# Swap by Swap: An Antibody Fv Against a DUF1871 Family Protein

The target is a DUF1871 family protein from Acidiphilium.

Target sequence: MTTDNEAISRLRKTVSDILWNDWDPIGISSFSNARDEYDAYVIPICRLLAARPDQAAIYDELVHLAQDIIGLDTVDADSTSKAARKLYLLTV

Starting antibody Fv, with H: for the heavy chain and L: for the light chain, each numbered sequentially: VH: QVQLQESGPGLVKPSETLSLTCTVSGGLSRDNHWSWIRQPPGKGLEWIGYISYSGRTDYNPSLRSRVTISVDTSKNQFSLKLSSVTAADTAVYYCARTRIDVDLGTRTLDIWGQGTMVTVSS VL: DIQMTQSPSSLSASVGDRVTITCQASQDIYTYLNWYQQKPGKAPKLLIYDASTLQTGVPSRFSGSGSGTDFTFTISSLQPEDIATYYCQQTFNRPLTFGLGTKVDIK

Backbone model:
Amino acid sequence: MTTDNEAISRLRKTVSDILWNDWDPIGISSFSNARDEYDAYVIPICRLLAARPDQAAIYDELVHLAQDIIGLDTVDADSTSKAARKLYLLTV
Amino acid sequence: QVQLQESGPGLVKPSETLSLTCTVSGGLSRDNHWSWIRQPPGKGLEWIGYISYSGRTDYNPSLRSRVTISVDTSKNQFSLKLSSVTAADTAVYYCARTRIDVDLGTRTLDIWGQGTMVTVSS
Amino acid sequence: DIQMTQSPSSLSASVGDRVTITCQASQDIYTYLNWYQQKPGKAPKLLIYDASTLQTGVPSRFSGSGSGTDFTFTISSLQPEDIATYYCQQTFNRPLTFGLGTKVDIK
């Protein structure tokens, strides 16, 4: 039986994997030495997911992180929507 | 092989509580949700809600104040209670498995019970 | 709630005909749309998920296409056993909502 600490760690790892493999707004996931690039966003995303948001709210937060925090001019809508969908399904 | 079977009274009096059970042959998997859907005679399908293996629920807002879905993992069953019924609640009630695939982003009602007719009548 | 508008509400066609049913969402649902078949007196059966992917064991004469708000379901060559009501369902957001159905008959 998974403890609360183990469940939190598994959620954080799953979120980290989605941000890296599916979102990757900088486009660096082919370089394994950059694997921690999105780690700063994992806990904020987990907190958002605890509120059981709609998929659009998750999408908007990913756009905010990419444009306002990372500083990118544009955001790939397809990868961001895919990441938002996967994150949303973790909450249902 | 997973099979779902609804059971419960087919006739319920107005103002009383409709109560149904779905028995899942092959067991309640932890990866799926266990859903209730209804269909009034001659009309379309309405999603009622689901319960997860661990007991987390989500309900259609139109029914939320009257609906309780519960799970009994020891009996491989999940159940529906709908309180304060009226003639508008007369329908065929289905239980179904919702398969969620996070990697594909999909959510499907992939296995259904045969359905059970519930009539709300004096 | 996301409203799903199906058309037509009913149709009648001959064996071998191509049948097309449309489904329109009240907002962008990307590809998060399923199609179900319900034969008279039976439970619904999943045919297509993610707008265009056939469920295992479903005949290849069934297909789906579309994204965004406009979706199409096609039976390429209608067979007698395809007499049923067909429903679309969006899975983008809760509550999960169905179209009102399209009844398909053989003339």

All structures and outcomes here are computed, and no experiment has yet checked any of them.

## H:Arg56Leu / L:Tyr32Phe

Problem: In the starting design, H:Arg56 (CDR-H2) lies against target Arg52 despite their like charges, and L:Tyr32 (CDR-L1) packs on target Arg85. One swap removes a charge, the other a hydroxyl. Does the pair help?

Solution: The variant is much less likely to bind, by the model, so the start remains the running best. No reliable placement emerges, so the new contacts cannot be read and neither swap can be singled out.

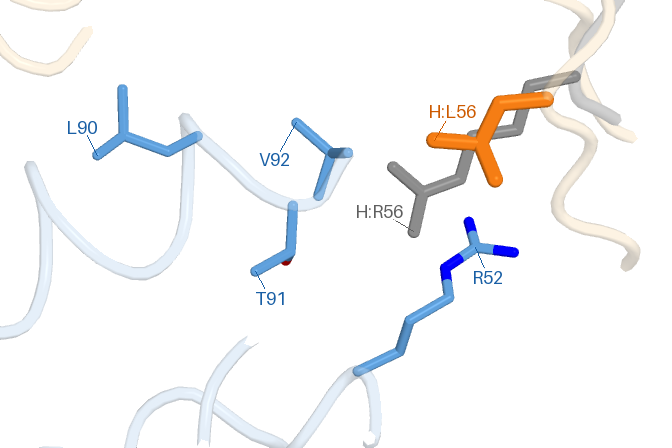
Close-up of H:Arg56Leu, with the old side chain gray, the new one orange, and target Arg52, Leu90, Thr91 and Val92 blue. Here and below, any dashes link polar atoms that lie close in one sampled model; the description keeps to bonds found in a majority of the models.

## H:Gly105Asp / L:Phe92Tyr

Problem: H:Gly105 (CDR-H3) makes a backbone hydrogen bond to target Arg85, and L:Phe92 (CDR-L3) packs on target Gln55. What follows from adding an acid at one and a hydroxyl at the other?

Solution: This variant is predicted to be very harmful and is set aside. Again the model finds no dependable pose. Any side chain at H:105 is bulkier than glycine's, which may be the difficulty, but the swaps are not separated here.

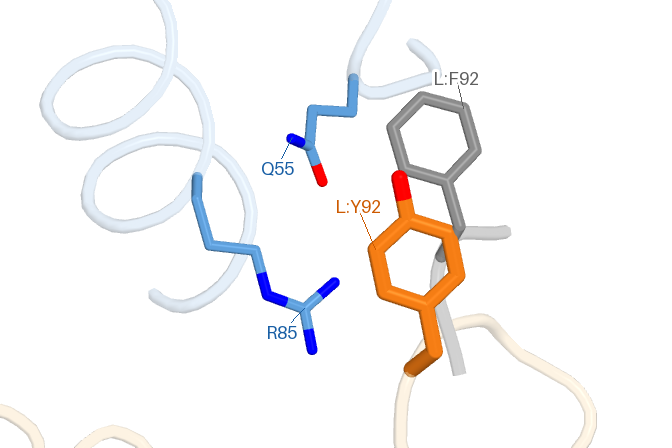
Close-up of L:Phe92Tyr with target Gln55 and Arg85.

## H:Arg56Tyr / H:Asp101Ser / L:Thr91Lys

Problem: H:Arg56 still rests on target Arg52. H:Asp101 (CDR-H3) only grazes target Leu89. L:Thr91 (CDR-L3) hydrogen-bonds to target Arg85 through both backbone and side chain. How does the triple swap fare?

Solution: It is strongly disfavored by the calculation, and the running best stands. The pose is too uncertain to interpret, though L:Thr91Lys does bring a positive charge to a position that faced an arginine.

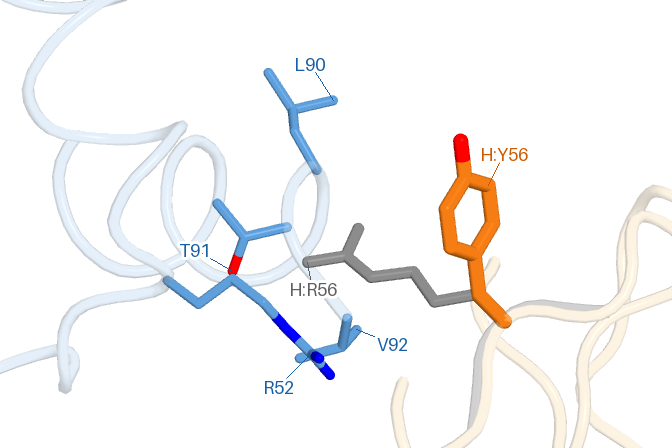
Close-up of H:Arg56Tyr, laid onto the earlier design's pose, with target Arg52, Leu90, Thr91 and Val92.

## H:Arg99Asp / L:Phe92Tyr

Problem: H:Arg99 (CDR-H3) has no steady target contact, while L:Phe92 packs on target Gln55. The light-chain swap returns with a new partner. Better or worse?

Solution: The variant is predicted to bind more tightly and becomes the running best. L:Tyr92 keeps its packing on Gln55 and adds a backbone hydrogen bond to target Arg85. H:Asp99 still touches nothing steadily. Elsewhere, H:Arg107 now hydrogen-bonds to target Tyr88 but sits near the like charge of Arg85. Tyrosine suits polar Gln55 plausibly enough, yet the gain belongs to the pair.

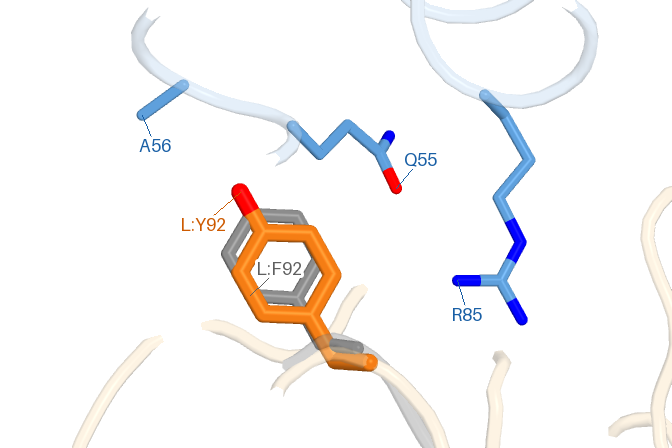
Close-up of L:Phe92Tyr with target Gln55, Ala56 and Arg85.

## H:Thr57Glu / H:Val102Asp

Problem: H:Thr57 (CDR-H2) makes a backbone hydrogen bond to target Arg52. H:Val102 (CDR-H3) packs on target Lys86 and Leu90. Can two acids exploit these basic neighbors?

Solution: The variant is expected to reduce affinity, so it is dropped. H:Glu57 merely keeps the backbone bond, and H:Asp102 has only light contact with Lys86. H:Asp103 gains a salt bridge with Lys86, but L:Thr91 loses its side-chain bond to Arg85. A likely cost is the greasy packing of valine, though the swaps came together.

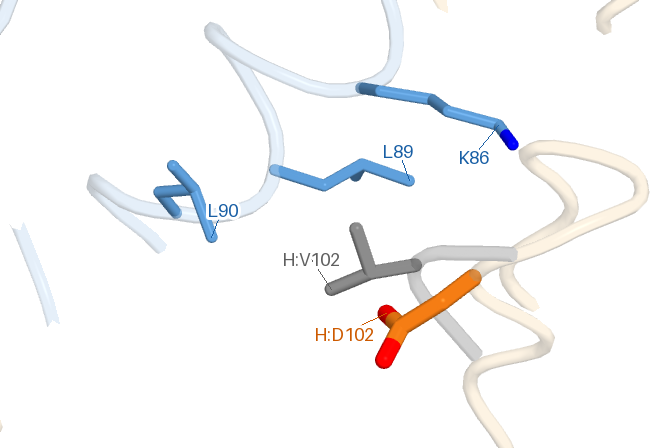
Close-up of H:Val102Asp with target Lys86, Leu89 and Leu90.

## H:Arg107Leu

Problem: In the running best, H:Arg107 (CDR-H3) hydrogen-bonds to target Tyr88 and sits near the like charge of target Arg85. Is that bond worth keeping?

Solution: Leucine is predicted to bind far more tightly, and it is carried forward. H:Leu107 itself only brushes Arg85 and Leu89. Around it, H:Asp58 forms a salt bridge with target Arg52, H:Ile100 packs on target Val92, and the side chain of L:Arg94 hydrogen-bonds to the backbone of Arg52; L:Tyr92 loses its backbone bond to Arg85. An uncharged, greasy residue probably suits this spot better than a second arginine.

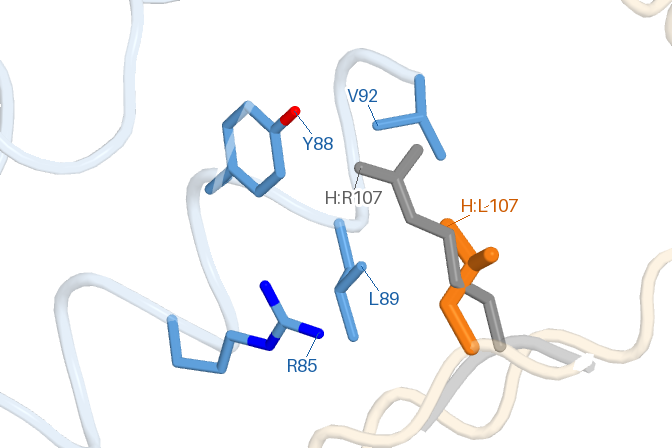
Close-up of H:Arg107Leu with target Arg85, Tyr88, Leu89 and Val92.

## H:Arg56Val / H:Ile100Leu / L:Tyr32Phe

Problem: H:Arg56 packs on target Arg52 and hydrogen-bonds to the backbone of target Val92. H:Ile100 (CDR-H3) packs on target Leu89 and Val92, and L:Tyr32 on target Arg85. Are three conservative-looking or smaller side chains tolerated?

Solution: No: the variant is much less likely to bind, by the model, and the running best holds. H:Val56 only skims Arg52, H:Leu100 keeps Val92 but not Leu89, and L:Phe32 still packs on Arg85. The lost contacts may contribute, but no single swap can be blamed.

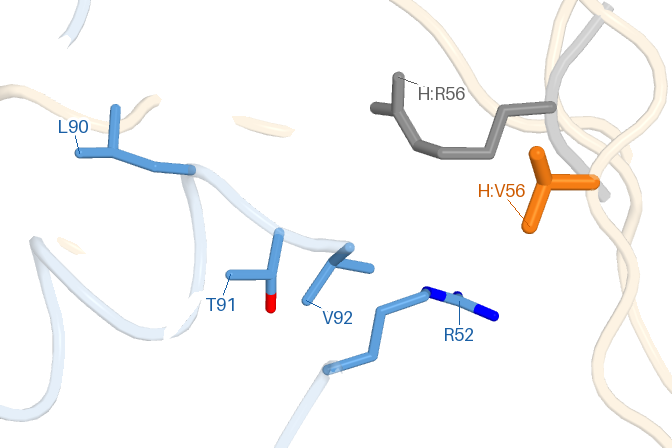
Close-up of H:Arg56Val with target Arg52, Leu90, Thr91 and Val92.

## H:Asp103Glu / L:Thr91Val / L:Pro95Gln

Problem: H:Asp103 (CDR-H3) now touches target Lys86 only lightly. L:Thr91 bonds to target Arg85 through backbone and side chain, and L:Pro95 (CDR-L3) has no steady contact. What does this trio do?

Solution: It is favored by the calculation and becomes the running best. H:Glu103 forms a salt bridge and a backbone hydrogen bond with Lys86, despite the like charge of target Asp22 nearby. L:Val91 keeps only the backbone bond, L:Tyr92 regains its own to Arg85, and L:Gln95 stays out of contact. Glutamate's extra length may help it meet the lysine, though the trio shares the credit.

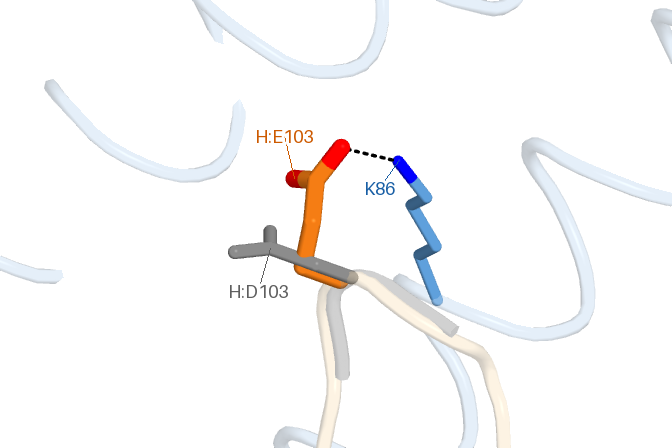
Close-up of H:Asp103Glu with target Lys86.

## H:Leu107Asp

Problem: H:Leu107 lightly touches target Arg85 and Val92. Would an acid, opposite in charge to Arg85, do better?

Solution: The swap is predicted to bind more weakly and is not kept. H:Asp107 still just grazes Arg85, with no salt bridge, while L:Arg94 gains a backbone hydrogen bond to target Tyr88. As with arginine before, a charged side chain seems a poorer fit here than leucine.

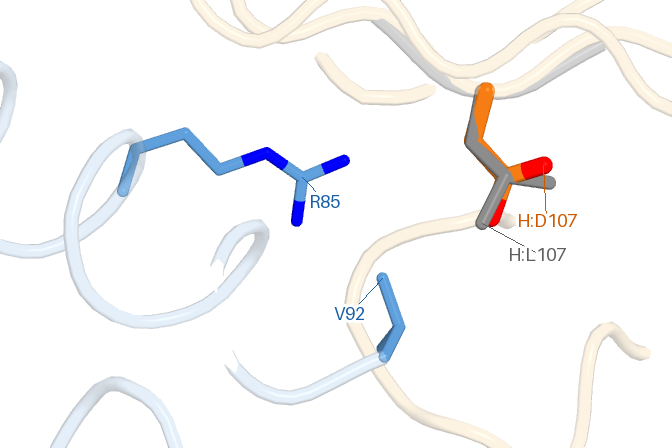
Close-up of H:Leu107Asp with target Arg85 and Val92.

## H:His33Tyr / L:Tyr92Met

Problem: H:His33 (CDR-H1) packs on target Val92 and hydrogen-bonds to its backbone. L:Tyr92 packs on target Gln55 and makes a backbone bond to target Arg85. Can a larger aromatic and a flexible thioether stand in?

Solution: Affinity is expected to fall sharply, so the running best stays. The whole pose shifts: H:Tyr33 turns to target Arg52, Leu90 and Thr91, L:Met92 keeps only its backbone bond, and both H:Ile100's packing on Val92 and H:Glu103's backbone bond to Lys86 vanish. Tyrosine's greater size may force the shift, but the swaps are not isolated.

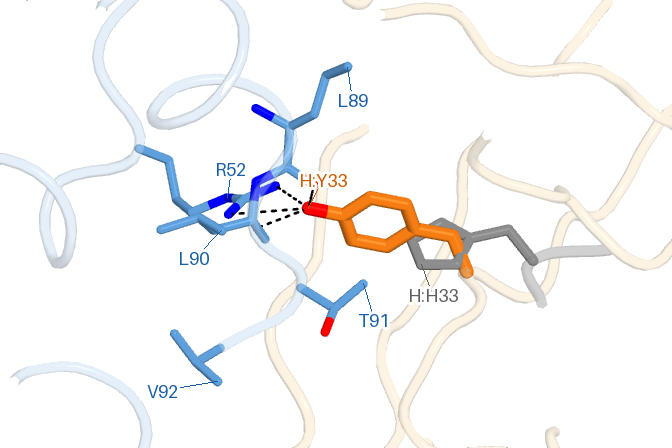
Close-up of H:His33Tyr with target Arg52, Leu89, Leu90, Thr91 and Val92.

## H:Arg56Tyr / L:Val91Leu

Problem: H:Arg56 packs on target Arg52 and bonds to the backbone of Val92, while L:Val91 offers target Arg85 a backbone hydrogen bond. What happens when both side chains change?

Solution: The variant is disfavored by the calculation and goes no further. H:Tyr56 has no steady contact, whereas L:Leu91 retains the backbone bond. The loss at H:56 is the visible change, but it is not proven to be the cause.

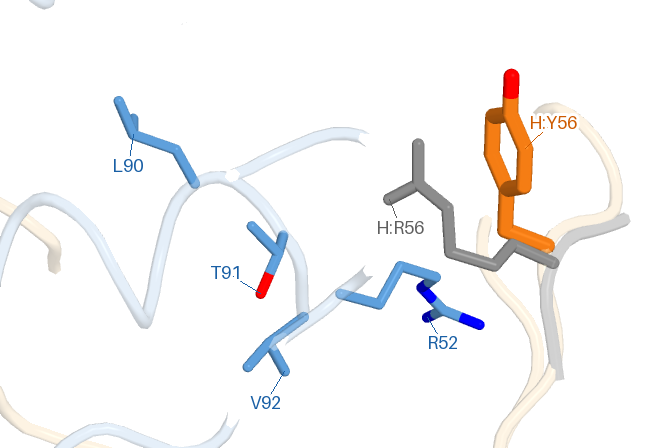
Close-up of H:Arg56Tyr with target Arg52, Leu90, Thr91 and Val92.

## H:Arg56Ile

Problem: Now H:Arg56 changes alone, giving up its charge and its hydrogen bond to the backbone of target Val92. How much does the arginine matter?

Solution: Very little: the swap is predicted to be harmless, without being an improvement, so arginine stays. H:Ile56 just brushes target Arg52, while L:Arg94 now packs on that residue. Shedding a like charge near Arg52 may offset the lost contacts.

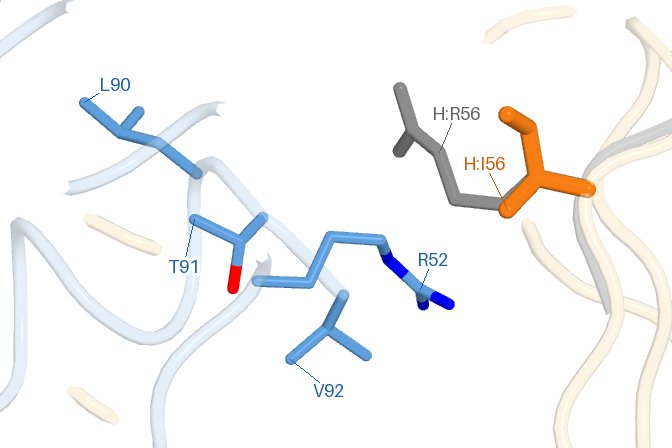
Close-up of H:Arg56Ile with target Arg52, Leu90, Thr91 and Val92.

## H:Tyr50Lys / H:Leu107Ala / L:Arg94Lys

Problem: H:Tyr50 (CDR-H2) packs on target Val92, and H:Leu107 lightly touches Arg85 and Val92. L:Arg94 (CDR-L3) forms a salt bridge with target Asp54, packs on Tyr88, and hydrogen-bonds to Thr91 and the backbone of Arg52. Will lysines and a trimmed leucine serve?

Solution: The variant is less likely to bind, by the model, and is discarded. H:Lys50 swaps packing on Val92 for a like charge near Arg52. H:Ala107 grazes only Arg85. L:Lys94 keeps the bond to Arg52's backbone and the packing on Tyr88, but loses Asp54 and Thr91. Putting a charge where an aromatic met valine is one plausible cost among three.

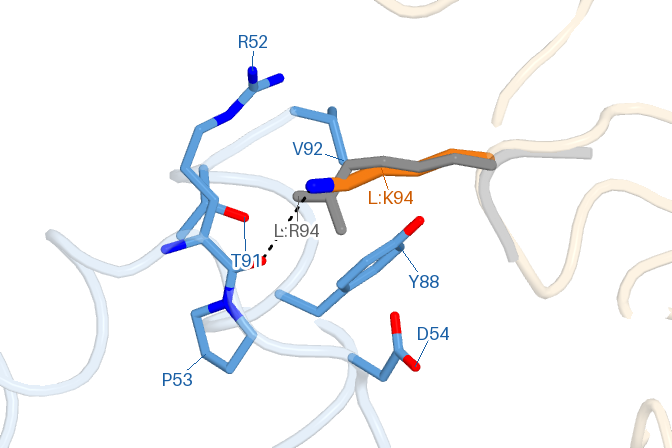
Close-up of L:Arg94Lys with target Arg52, Pro53, Asp54, Tyr88, Thr91 and Val92.

## H:Arg56Asp / H:Asp101Trp

Problem: H:Arg56 sits beside target Arg52, where an acid might seem welcome. H:Asp101 barely reaches target Leu89, where a large aromatic might seem welcome too. Do they deliver?

Solution: The pair is predicted to be very harmful, leaving the running best unchanged. H:Asp56 makes no steady contact, and H:Trp101 touches Leu89 no more than before. These contacts do not explain so large a drop.

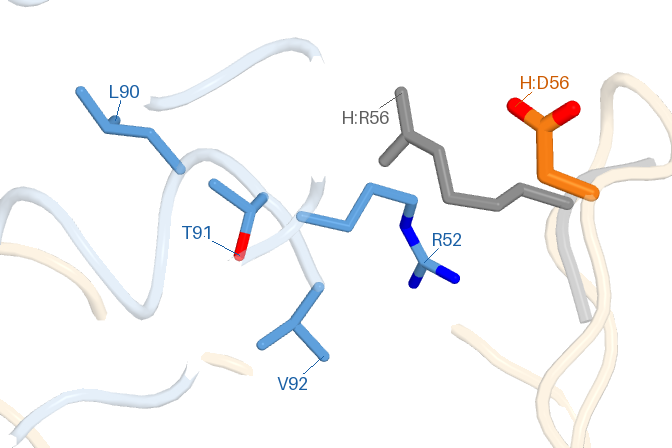
Close-up of H:Arg56Asp with target Arg52, Leu90, Thr91 and Val92.

## L:Tyr32Phe / L:Arg94Tyr

Problem: L:Tyr32 packs on target Arg85, and L:Arg94 holds its network around target Arg52, Asp54, Tyr88 and Thr91. Can aromatics cover both positions?

Solution: The variant is expected to reduce affinity and is rejected. L:Phe32 still packs on Arg85, but L:Tyr94 retains only a backbone hydrogen bond to Tyr88. Losing arginine's charge, and with it the salt bridge to Asp54, is the likelier reason.

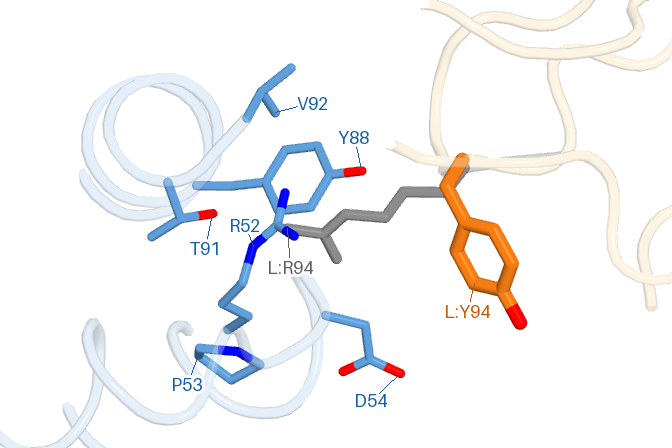
Close-up of L:Arg94Tyr with target Arg52, Pro53, Asp54, Tyr88, Thr91 and Val92.

## L:Tyr32Ser

Problem: L:Tyr32 changes alone, from a broad aromatic packed on target Arg85 to a small polar residue. How much is lost?

Solution: Essentially nothing: the swap is predicted to be neutral, and tyrosine is retained. L:Ser32 has only slight contact with Arg85, so that packing seems to contribute little.

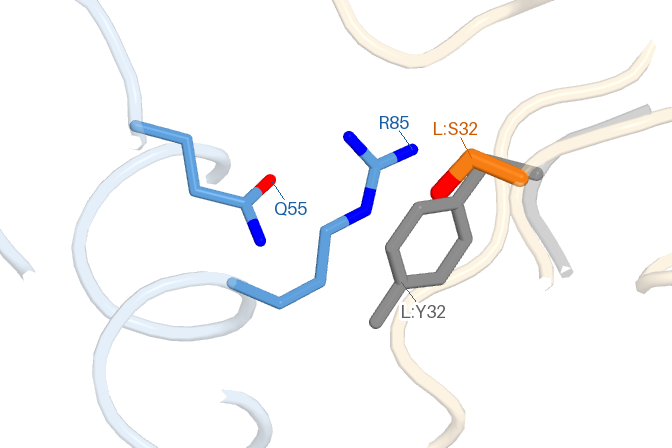
Close-up of L:Tyr32Ser with target Gln55 and Arg85.

## H:Val102Ala / H:Gly105Gln

Problem: H:Val102 packs on target Lys86, Leu89 and Leu90, and H:Gly105 makes a backbone hydrogen bond to target Arg85. What do a smaller residue and a larger one do here?

Solution: The variant is predicted to bind far more weakly, so the running best survives. H:Ala102 just skims Lys86 and Leu89. H:Gln105 packs on target Lys82, Arg85 and Lys86 but loses the backbone bond, as does H:Glu103 to Lys86. Less greasy surface at H:102 may be part of the cost.

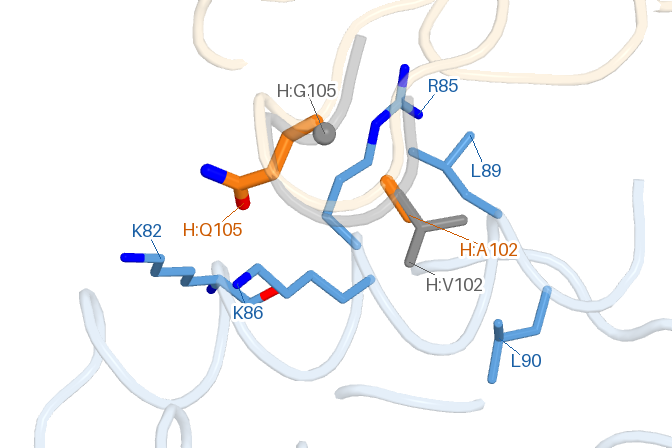
Close-up of H:Val102Ala and H:Gly105Gln with target Lys82, Arg85, Lys86, Leu89 and Leu90.

## The final design

The overall best is the variant carrying H:Arg99Asp, H:Asp103Glu, H:Arg107Leu, L:Thr91Val, L:Phe92Tyr and L:Pro95Gln. By the model, it is much more likely to bind than the start.

Final design: VH: QVQLQESGPGLVKPSETLSLTCTVSGGLSRDNHWSWIRQPPGKGLEWIGYISYSGRTDYNPSLRSRVTISVDTSKNQFSLKLSSVTAADTAVYYCARTDIDVELGTLTLDIWGQGTMVTVSS VL: DIQMTQSPSSLSASVGDRVTITCQASQDIYTYLNWYQQKPGKAPKLLIYDASTLQTGVPSRFSGSGSGTDFTFTISSLQPEDIATYYCQQVYNRQLTFGLGTKVDIK

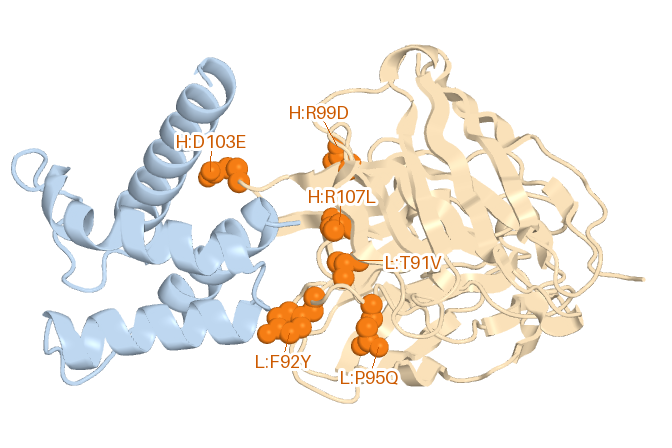
The whole final complex, target pale blue and binder pale orange, with side chains that differ from the start as orange spheres.

## What this target wants from a binder

The predictions favor a greasy center in the heavy chain. H:Ile100 and H:Val102 cover target Leu89, Leu90 and Val92, and H:His33 and H:Tyr50 also meet Val92. Variants that alter these residues all fare worse, though always with other swaps present. At H:107 the evidence is cleaner: leucine beats both arginine and aspartate in single swaps.

Around that center, charge should be matched to a partner. H:Glu103 pairs with target Lys86, H:Asp58 with Arg52, and L:Arg94 with Asp54. Replacing L:Arg94 with lysine or tyrosine accompanies weaker predicted binding. Glycine looks the safest choice at H:105, since both variants that replace it fall far behind, and L:Tyr92 suits Gln55.

Some contacts matter less than they look. Alone, H:Arg56Ile and L:Tyr32Ser change almost nothing. What to avoid, then, is charge at H:107, lost greasy surface at H:102, and the assumption that an opposite charge nearby will form a salt bridge.